Engineer: The site on this PE family protein from Pseudonocardiaceae is a long helical surface, rich in leucine and bordered by polar and charged residues. How does a small binder cover the greasy parts without stranding a charge or crowding the fit? We start from a 64-residue minibinder with two helices.

Target: MDHSWEPSHPLEAVYRARDALQEAVTEQPHMDLTKQDLPSYGRALRATLDNLGDLARLLSEQVDRIDRDRLYRGTLSDHPYEVIDTAVDHLIELRRTLETAARHTESYRSDAEHVHHNTRDEHRPRED

Starting binder: DELEEILRMLSRMYDAIADLYEAARAIAEEEEEDSEEAERLIEALRAVLVRISSARSAIREIMQ

The two are predicted to dock like this:
Amino acid sequence: MDHSWEPSHPLEAVYRARDALQEAVTEQPHMDLTKQDLPSYGRALRATLDNLGDLARLLSEQVDRIDRDRLYRGTLSDHPYEVIDTAVDHLIELRRTLETAARHTESYRSDAEHVHHNTRDEHRPRED
Amino acid sequence: DELEEILRMLSRMYDAIADLYEAARAIAEEEEEDSEEAERLIEALRAVLVRISSARSAIREIMQ
């Protein structure tokens, strides 16, 4: 249960993700995008989703560490462990869903940056 | 309380993802062609919102 409020705290990750999201939304809402703006938006979005995934993992670990015996011995109904286990499971699934969104963000950014503008690669020389 | 802090972080996460979801939809609607990648991203962001709501409900139940 003990926590440090120092720089590695999950709140720091949330603040970084919020700042990145705020900047992306402010710059891109219903505006004409330039080619330079699109890659920056995709990178900020991916970074935000990665940070939130790390946060979800940390929160799942915090909930899993709750001392089930100390929570409310004898004063609670019979199933305090099930409620904690369920919350941990939802946070794990949240992390997985954030990771999936991050992969889709990268695929979208890569396709937008690479080929869909011009279709140049049909007869092109390949480079590594 | 620790659980209240976790609920607050999840609520901030919800708000951030909701903003992201709306921005992604707005960008996809302005594209001239449908994009399967954009649709998958939008659907994944919606699923994140559902997962956050489920996690918050489960944590509130711990607090009772």
């Amino acid at each position: 249960m003990d926590h440090s409020w120092e720089p590695s705290h999950p709140l720091e990750a949330v603040y970084r993700a919020r700042d990145a999201l705020q900047e992306a939304v402010t710059e891109q809402p219903h505006m004409d995008l330039t080619k330079q703006d699109l890659p920056s938006y995709g990178r900020a979005l991916r970074a935000t989703l990665d940070n939130l995934g790390d946060l979800a993992r940390l929160l799942s670990e915090q909930v899993d560490r709750i001392d089930r015996d100390r929570l409310y011995r004898g004063t609670l109904s019979d199933h305090p462990y099930e409620v904690i286990d369920t919350a941990v499971d939802h946070l794990i699934e949240l992390r997985r869903t954030l990771e999936t969104a991050a992969r889709h963000t990268e695929s979208y950014r890569s396709d937008a940056e690479h080929v869909h503008h011009n279709t140049r690669d049909e007869h092109r020389p390949r480079e590594d | 309380d620790e659980l209240e802090e976790i609920l607050r972080m999840l609520s901030r996460m919800y708000d951030a993802i909701a903003d992201l979801y709306e921005a992604a939809r707005a960008i996809a609607e302005e594209e001239e062609e449908d994009s399967e990648e954009a649709e998958r991203l939008i659907e994944a962001l919606r699923a994140v919102l559902v997962r956050i709501s489920s996690a918050r409900s489960a944590i509130r139940e711990i607090m009772q």

Analyst: Every effect here is computational, judged from predicted structures of the complex and not from an assay.

Engineer: What happens with the binder replacements E2R and L10F?

Analyst: They are predicted to impair binding severely. Binder L10, in the first helix, rests against target L59 and L91, while E2 has no steady partner. The variant has no reliable pose, so contacts cannot explain the loss. A rigid phenylalanine may fit poorly between those leucines, but the new arginine could also contribute.

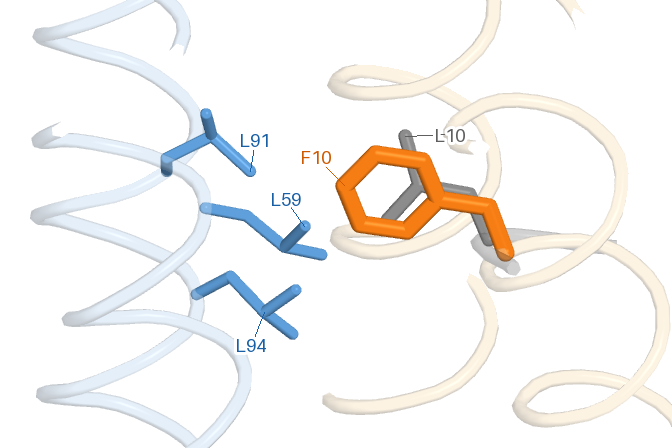
L10F beside target L59, L91 and L94, with the old side chain gray, the new one orange and the target's residues blue. Only one of the repeated predictions is pictured each time, with dashes for its possible hydrogen bonds; some don't hold up in repeat predictions, and the text doesn't count them.

Engineer: Back on the starting design, what about I6E with R40M?

Analyst: Computed binding is essentially unchanged. Binder position 6 still touches target L59, and position 40, in the second helix, still touches target H104. Glutamate and methionine both have carbon stems that can lie against a neighbor, which may be all these positions require.

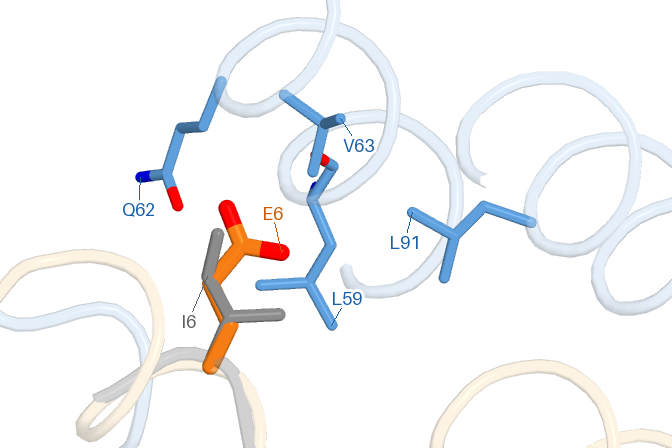
I6E with target L59, Q62, V63 and L91.

Engineer: And A16Y with A38L?

Analyst: This pair is predicted to improve binding, and it becomes the best design so far. Binder A16 only grazes target L21, whereas tyrosine reaches target V25, T48 and L52. Binder position 38 lies against target Y108 as either residue. The pose shifts, and binder E5 gains a salt bridge to target R18. The ring probably fills unused hydrophobic space, though its share cannot be separated from the leucine's.

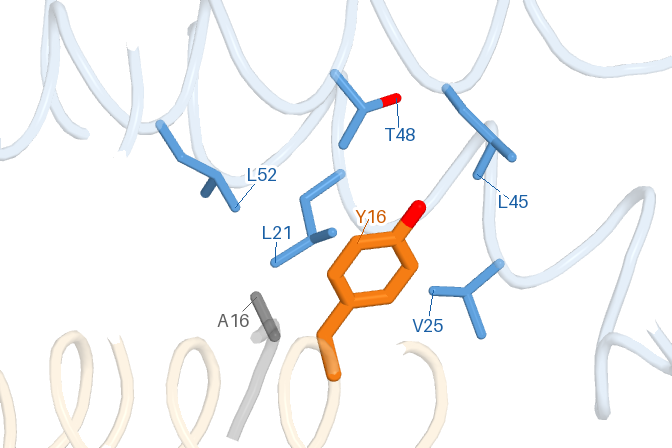
A16Y among target L21, V25, L45, T48 and L52.

Engineer: Keeping both, what do M13I, A23L and V48A do?

Analyst: Computed binding goes down. Isoleucine at binder 13 keeps target L52 and L55 but misses L94, which methionine reaches. Binder V48 sits against target T97 and L98, and alanine hardly reaches them. Position 23 meets target L33 either way. Thinner packing in the middle of the interface is a plausible cause, and the salt bridge to target R18 also disappears.

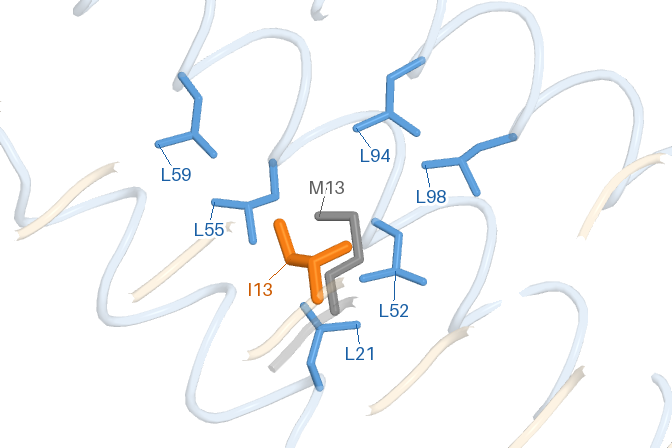
M13I with target L21, L52, L55, L59, L94 and L98.

Engineer: How about Y16P, A44S and R51M?

Analyst: Predicted binding falls sharply. The pose moves, and binder position 16 trades target V25, T48 and L52 for V14 and Y15. Proline removes the ring and lacks the backbone NH that a helix needs, making it the leading suspect. Meanwhile, serine at binder 44 keeps target A101 but loses T100, and methionine at 51 retains target E93 and L94 and adds T97.

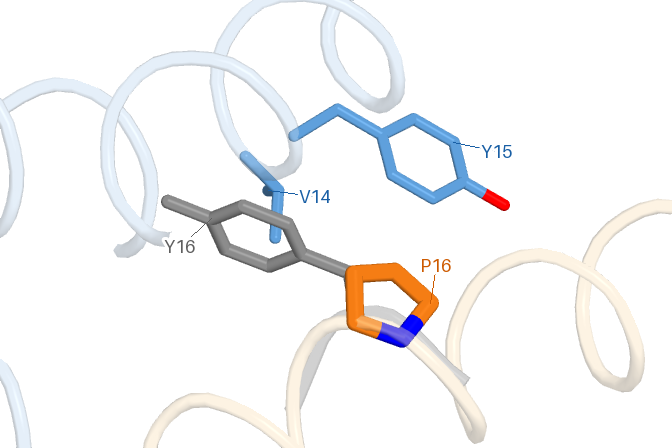
Y16P near target V14 and Y15, with the old binder laid onto the new pose.

Engineer: What if the second helix takes L41F, A44M and L45F?

Analyst: Together they are predicted to diminish binding greatly. Binder position 41 exchanges target A101 for L38 and T105, position 44 adds target H104, and position 45 reaches target L49. Yet binder E37 loses target S107, and binder L38 loses target Y108. So much bulk on neighboring turns may keep the helix from seating properly.

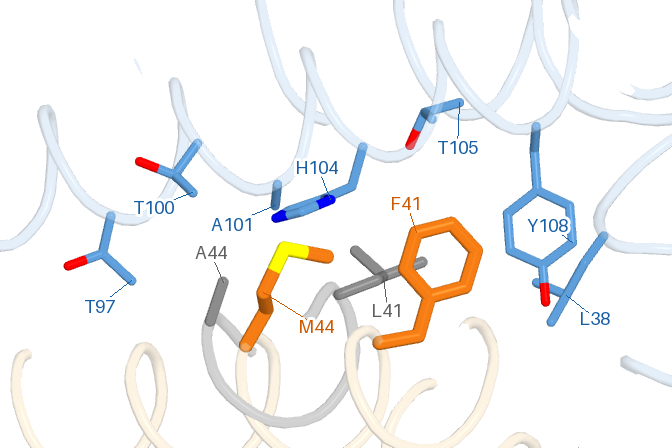
L41F and A44M with target L38, T100, A101, H104, T105 and Y108.

Engineer: What comes of E2L, D19F and L20A?

Analyst: They are predicted to boost binding, making this the best design so far. Binder D19 has no steady partner, but phenylalanine lies against target Q28, P29 and L33. Alanine at binder 20 keeps target L45 and gives up L49, while leucine at 2 only brushes the target. Binder Y16 also gains target A24 and a backbone hydrogen bond with Q28. The new ring may cover an exposed patch while the smaller neighbor lets the helix settle, but neither is tested alone.

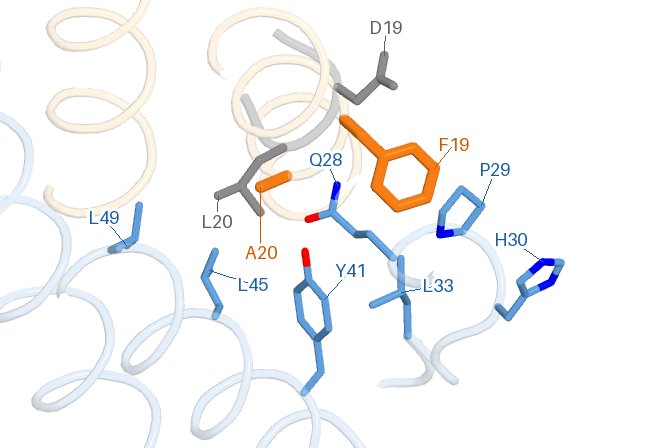
L20A and D19F with target Q28, P29, L33, Y41, L45 and L49.

Engineer: With those three carried forward, what about R12L and A24F?

Analyst: The prediction hardly moves. Leucine at binder 12 removes a positive charge near target R18, but also gives up a hydrogen bond to target Q22. Binder position 24 goes from no steady contact to touching target L38, Y41, L45 and Y108. Elsewhere, binder L10 and A55 both lose target L91, so the gains and losses may cancel.

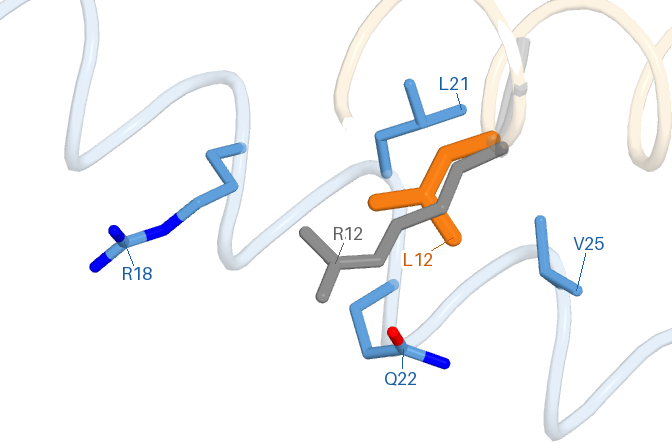
R12L beside target R18, L21, Q22 and V25.

Engineer: And shortening the binder's acids, with E5D and E31D?

Analyst: Computed binding stays about level. Aspartate at binder 5 loses the salt bridge to target R18. At 31, in the binder's loop, it loses both the contact with target K35 and the hydrogen bond to Y108. These polar links seem dispensable, perhaps because water competes for them.

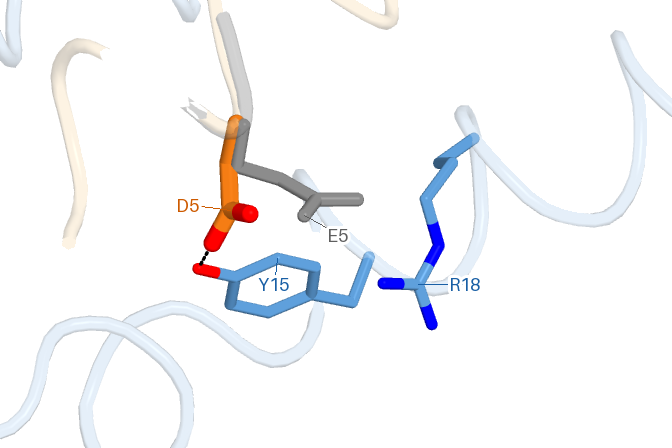
E5D near target Y15 and R18.

Engineer: What do L41F and A44M do on this background, alongside A47G?

Analyst: The variant is predicted to impair binding. Binder F41 adds target L45, L49, A101 and Y108 to the leucine's H104 and T105, and M44 spreads from target A101 to T100 and H104. However, binder Y16 loses its backbone hydrogen bond with target Q28, and F19 loses target P29. The added bulk may disturb the first helix's fit. Glycine at 47 skims target T97 as alanine does, but could weaken the second helix.

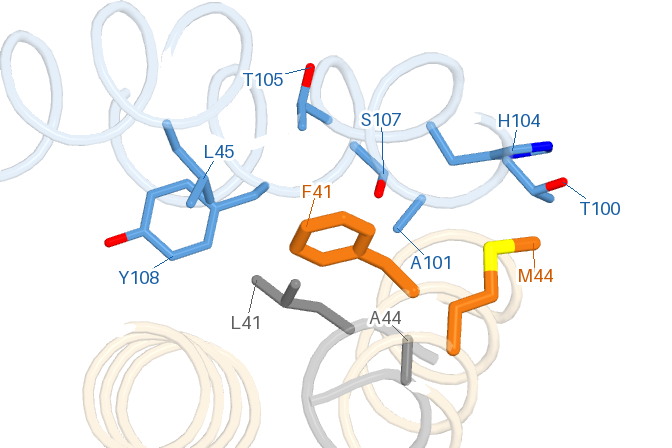
L41F and A44M among target L45, T100, A101, H104, T105 and Y108.

Engineer: How does M9I with R51K fare?

Analyst: Predicted binding is much the same. Binder position 9 keeps target R18 and swaps V14 for L55 and L59, so it still has hydrophobic partners. Lysine at binder 51 loses target E93 but keeps L94 and T97, suggesting that a long carbon stem serves about as well as arginine.

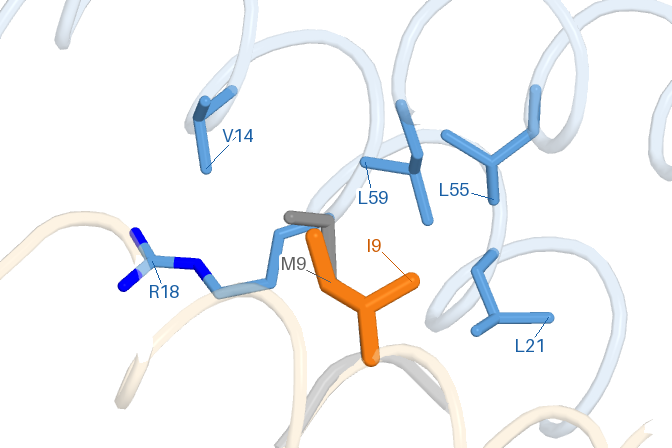
M9I with target V14, R18, L21, L55 and L59.

Engineer: And M13L with F19N?

Analyst: That pairing is predicted to diminish binding. Leucine at binder 13 holds target L52 but loses L55. Asparagine at binder 19 has no steady contact, leaving the ring's patch of target Q28, P29 and L33 behind. Both replacements reduce hydrophobic coverage, so either could be responsible.

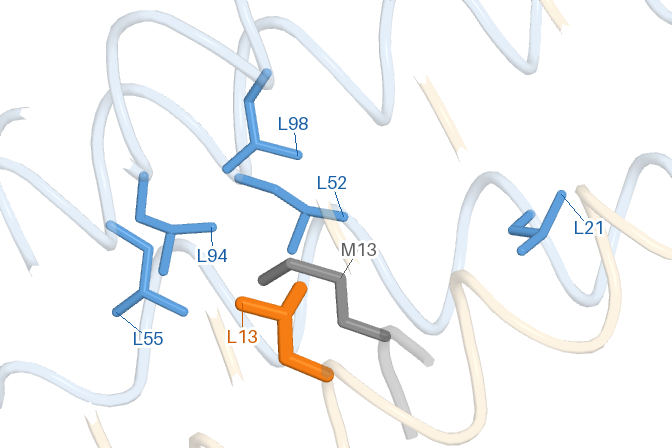
M13L amid target L21, L52, L55, L94 and L98.

Engineer: What about L10R and R12H?

Analyst: Computed binding drops steeply. Binder L10 leans on target L91, while arginine there finds no steady partner. Histidine at binder 12 still touches target Q22 but loses that hydrogen bond and the contact with L21. Since the variant with leucine at 12 holds level without the bond, a charge facing the target's leucines at position 10 is the likelier problem.

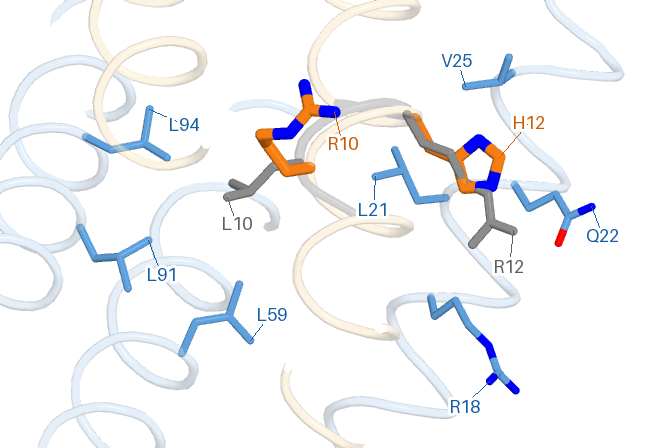
R12H and L10R with target R18, L21, Q22, L59, L91 and L94.

Engineer: Suppose the binder takes Y16K and L41F?

Analyst: A large loss of binding is predicted. Binder Y16 spans target A24, V25, Q28, L45, T48 and L52, with hydrogen bonds to Q28 and T48, whereas lysine touches only L21. A flexible, charged chain is probably a poor substitute for that ring. Binder F41 adds target L45, but it also appears in earlier losing variants and may share the blame.

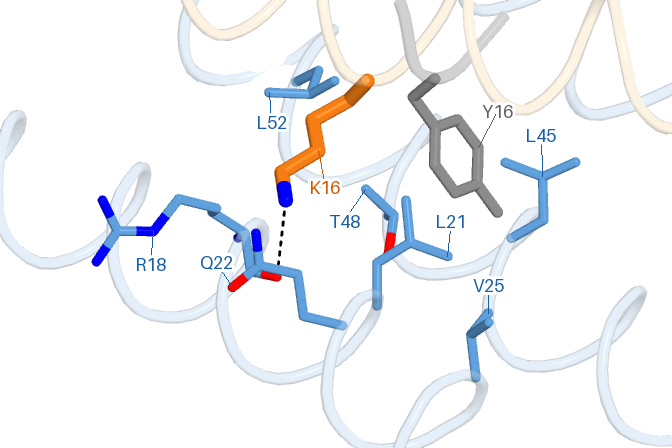
Y16K with target L21, V25, L45, T48 and L52.

Engineer: What is the effect of A20Q and L38W?

Analyst: They are predicted to impair binding heavily. In the best design so far, binder A20 meets target L45, and binder L38 meets target Y108. The variant cannot be placed with confidence, so there are no new contacts to read. A polar amide facing leucine could be costly, as could tryptophan's bulk.

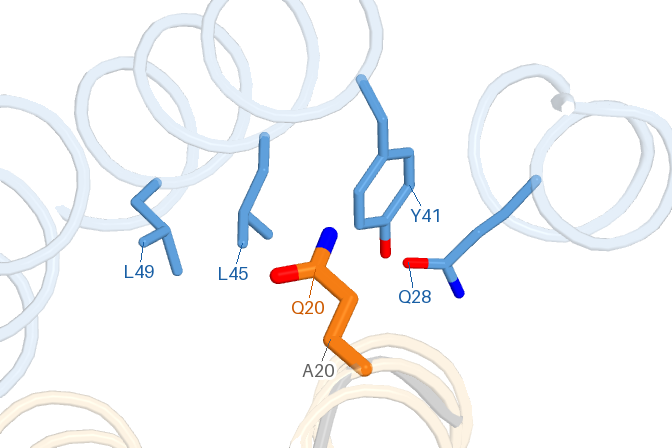
A20Q near target Q28, Y41, L45 and L49, with the variant laid onto the earlier design's pose.

Engineer: And M9R, E37I and V48F together?

Analyst: Computed binding goes far down, again without a dependable pose. Binder M9 lies against target V14 and R18, where arginine would bring like charges together. Binder V48 fits against target T97 and L98, where phenylalanine might be too large. Binder E37 borders target S107 and Y108, and isoleucine would remove its charge near D111. Which replacement matters most is unresolved.

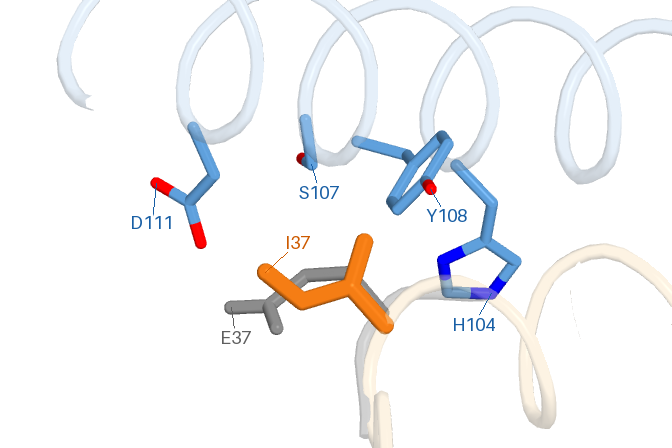
E37I near target H104, S107, Y108 and D111, with the variant laid onto the earlier design's pose.

Engineer: What do E37A, R40E and A58G give?

Analyst: There is little change in predicted binding. Alanine at binder 37 keeps target Y108, loses S107 and removes the like charge near D111. Position 40 stays against target H104 despite its reversed charge. Glycine at binder 58 loosens the contact with target T86 and A87. These positions look forgiving, though small effects could offset each other.

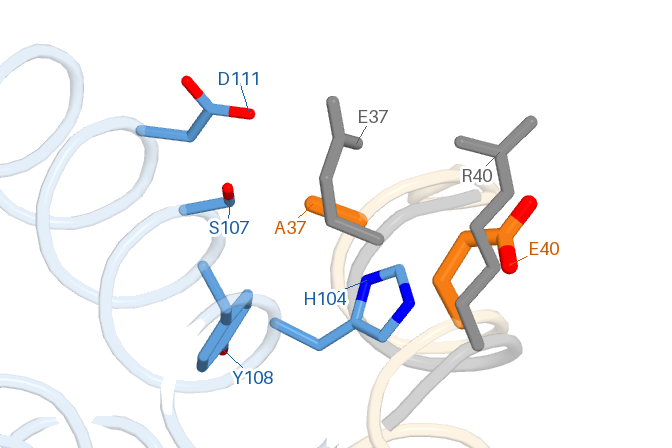
E37A and R40E beside target H104, S107, Y108 and D111.

Engineer: How about F19V and E61K?

Analyst: Computed binding holds roughly steady. Valine at binder 19 keeps only target Q28, but binder A23 picks up target L33, perhaps compensating. The ring is therefore not essential in this setting. Lysine at binder 61 only skims target V83, which glutamate rests against.

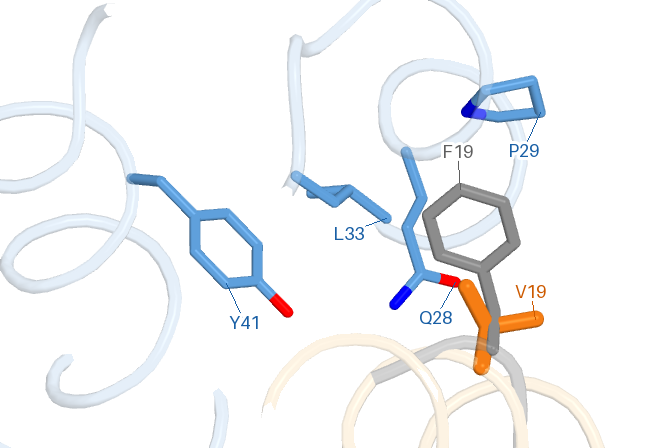
F19V with target Q28, P29, L33 and Y41.

Engineer: And R40E paired with E61K?

Analyst: No clear gain or loss is predicted. Binder position 40 again keeps target H104, and position 61 again eases away from target V83. Neither seems to depend on the sign of its charge.

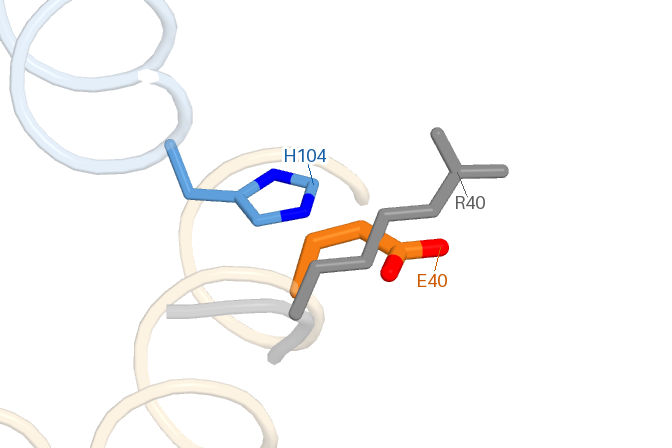
R40E beside target H104.

Engineer: Which design comes out best overall?

Analyst: The one that adds E2L, A16Y, D19F, L20A and A38L to the start. It is predicted to bind far better than the starting design, with a confidently modelled interface.

Final binder: DLLEEILRMLSRMYDYIAFAYEAARAIAEEEEEDSEELERLIEALRAVLVRISSARSAIREIMQ

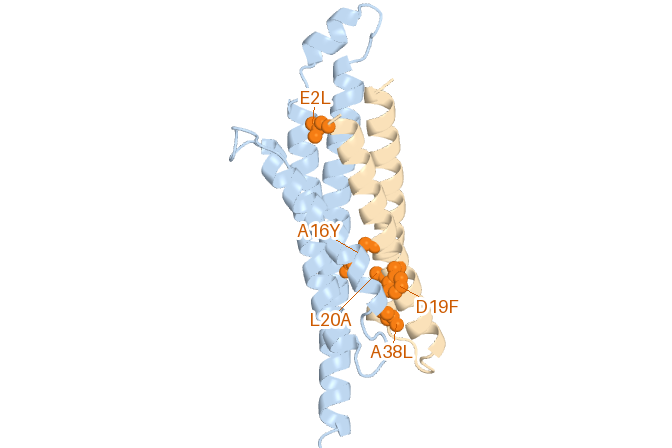
The whole final complex, with the target pale blue, the binder pale orange and the side chains that differ from the start as orange spheres.

Engineer: So what does this target want from a binder?

Analyst: The predictions favor continuous hydrophobic packing with carefully matched sizes, although replacements made in groups leave each position's role an inference. On the binder's first helix, they favor tyrosine at 16, filling the space by target V25, T48 and L52, with leucine at 10 against target L91 and methionine at 13 against target L52 and L55. Position 9 suits methionine or isoleucine, 19 a nonpolar side chain, and 20 a small alanine. On the second helix, they favor leucine at 38 and 41 against target Y108, H104 and T105, alanine at 44, and valine at 48 against target T97 and L98.

Binder positions 5, 31, 37, 40 and 61 appear flexible, and their polar links and charges count for little. The predictions argue against positive charge at 9, 10 or 16, proline at 16, polar amides at 19 or 20, and extra bulk at 10, 38, 41, 44 or 48, even where a larger side chain touches more of the target.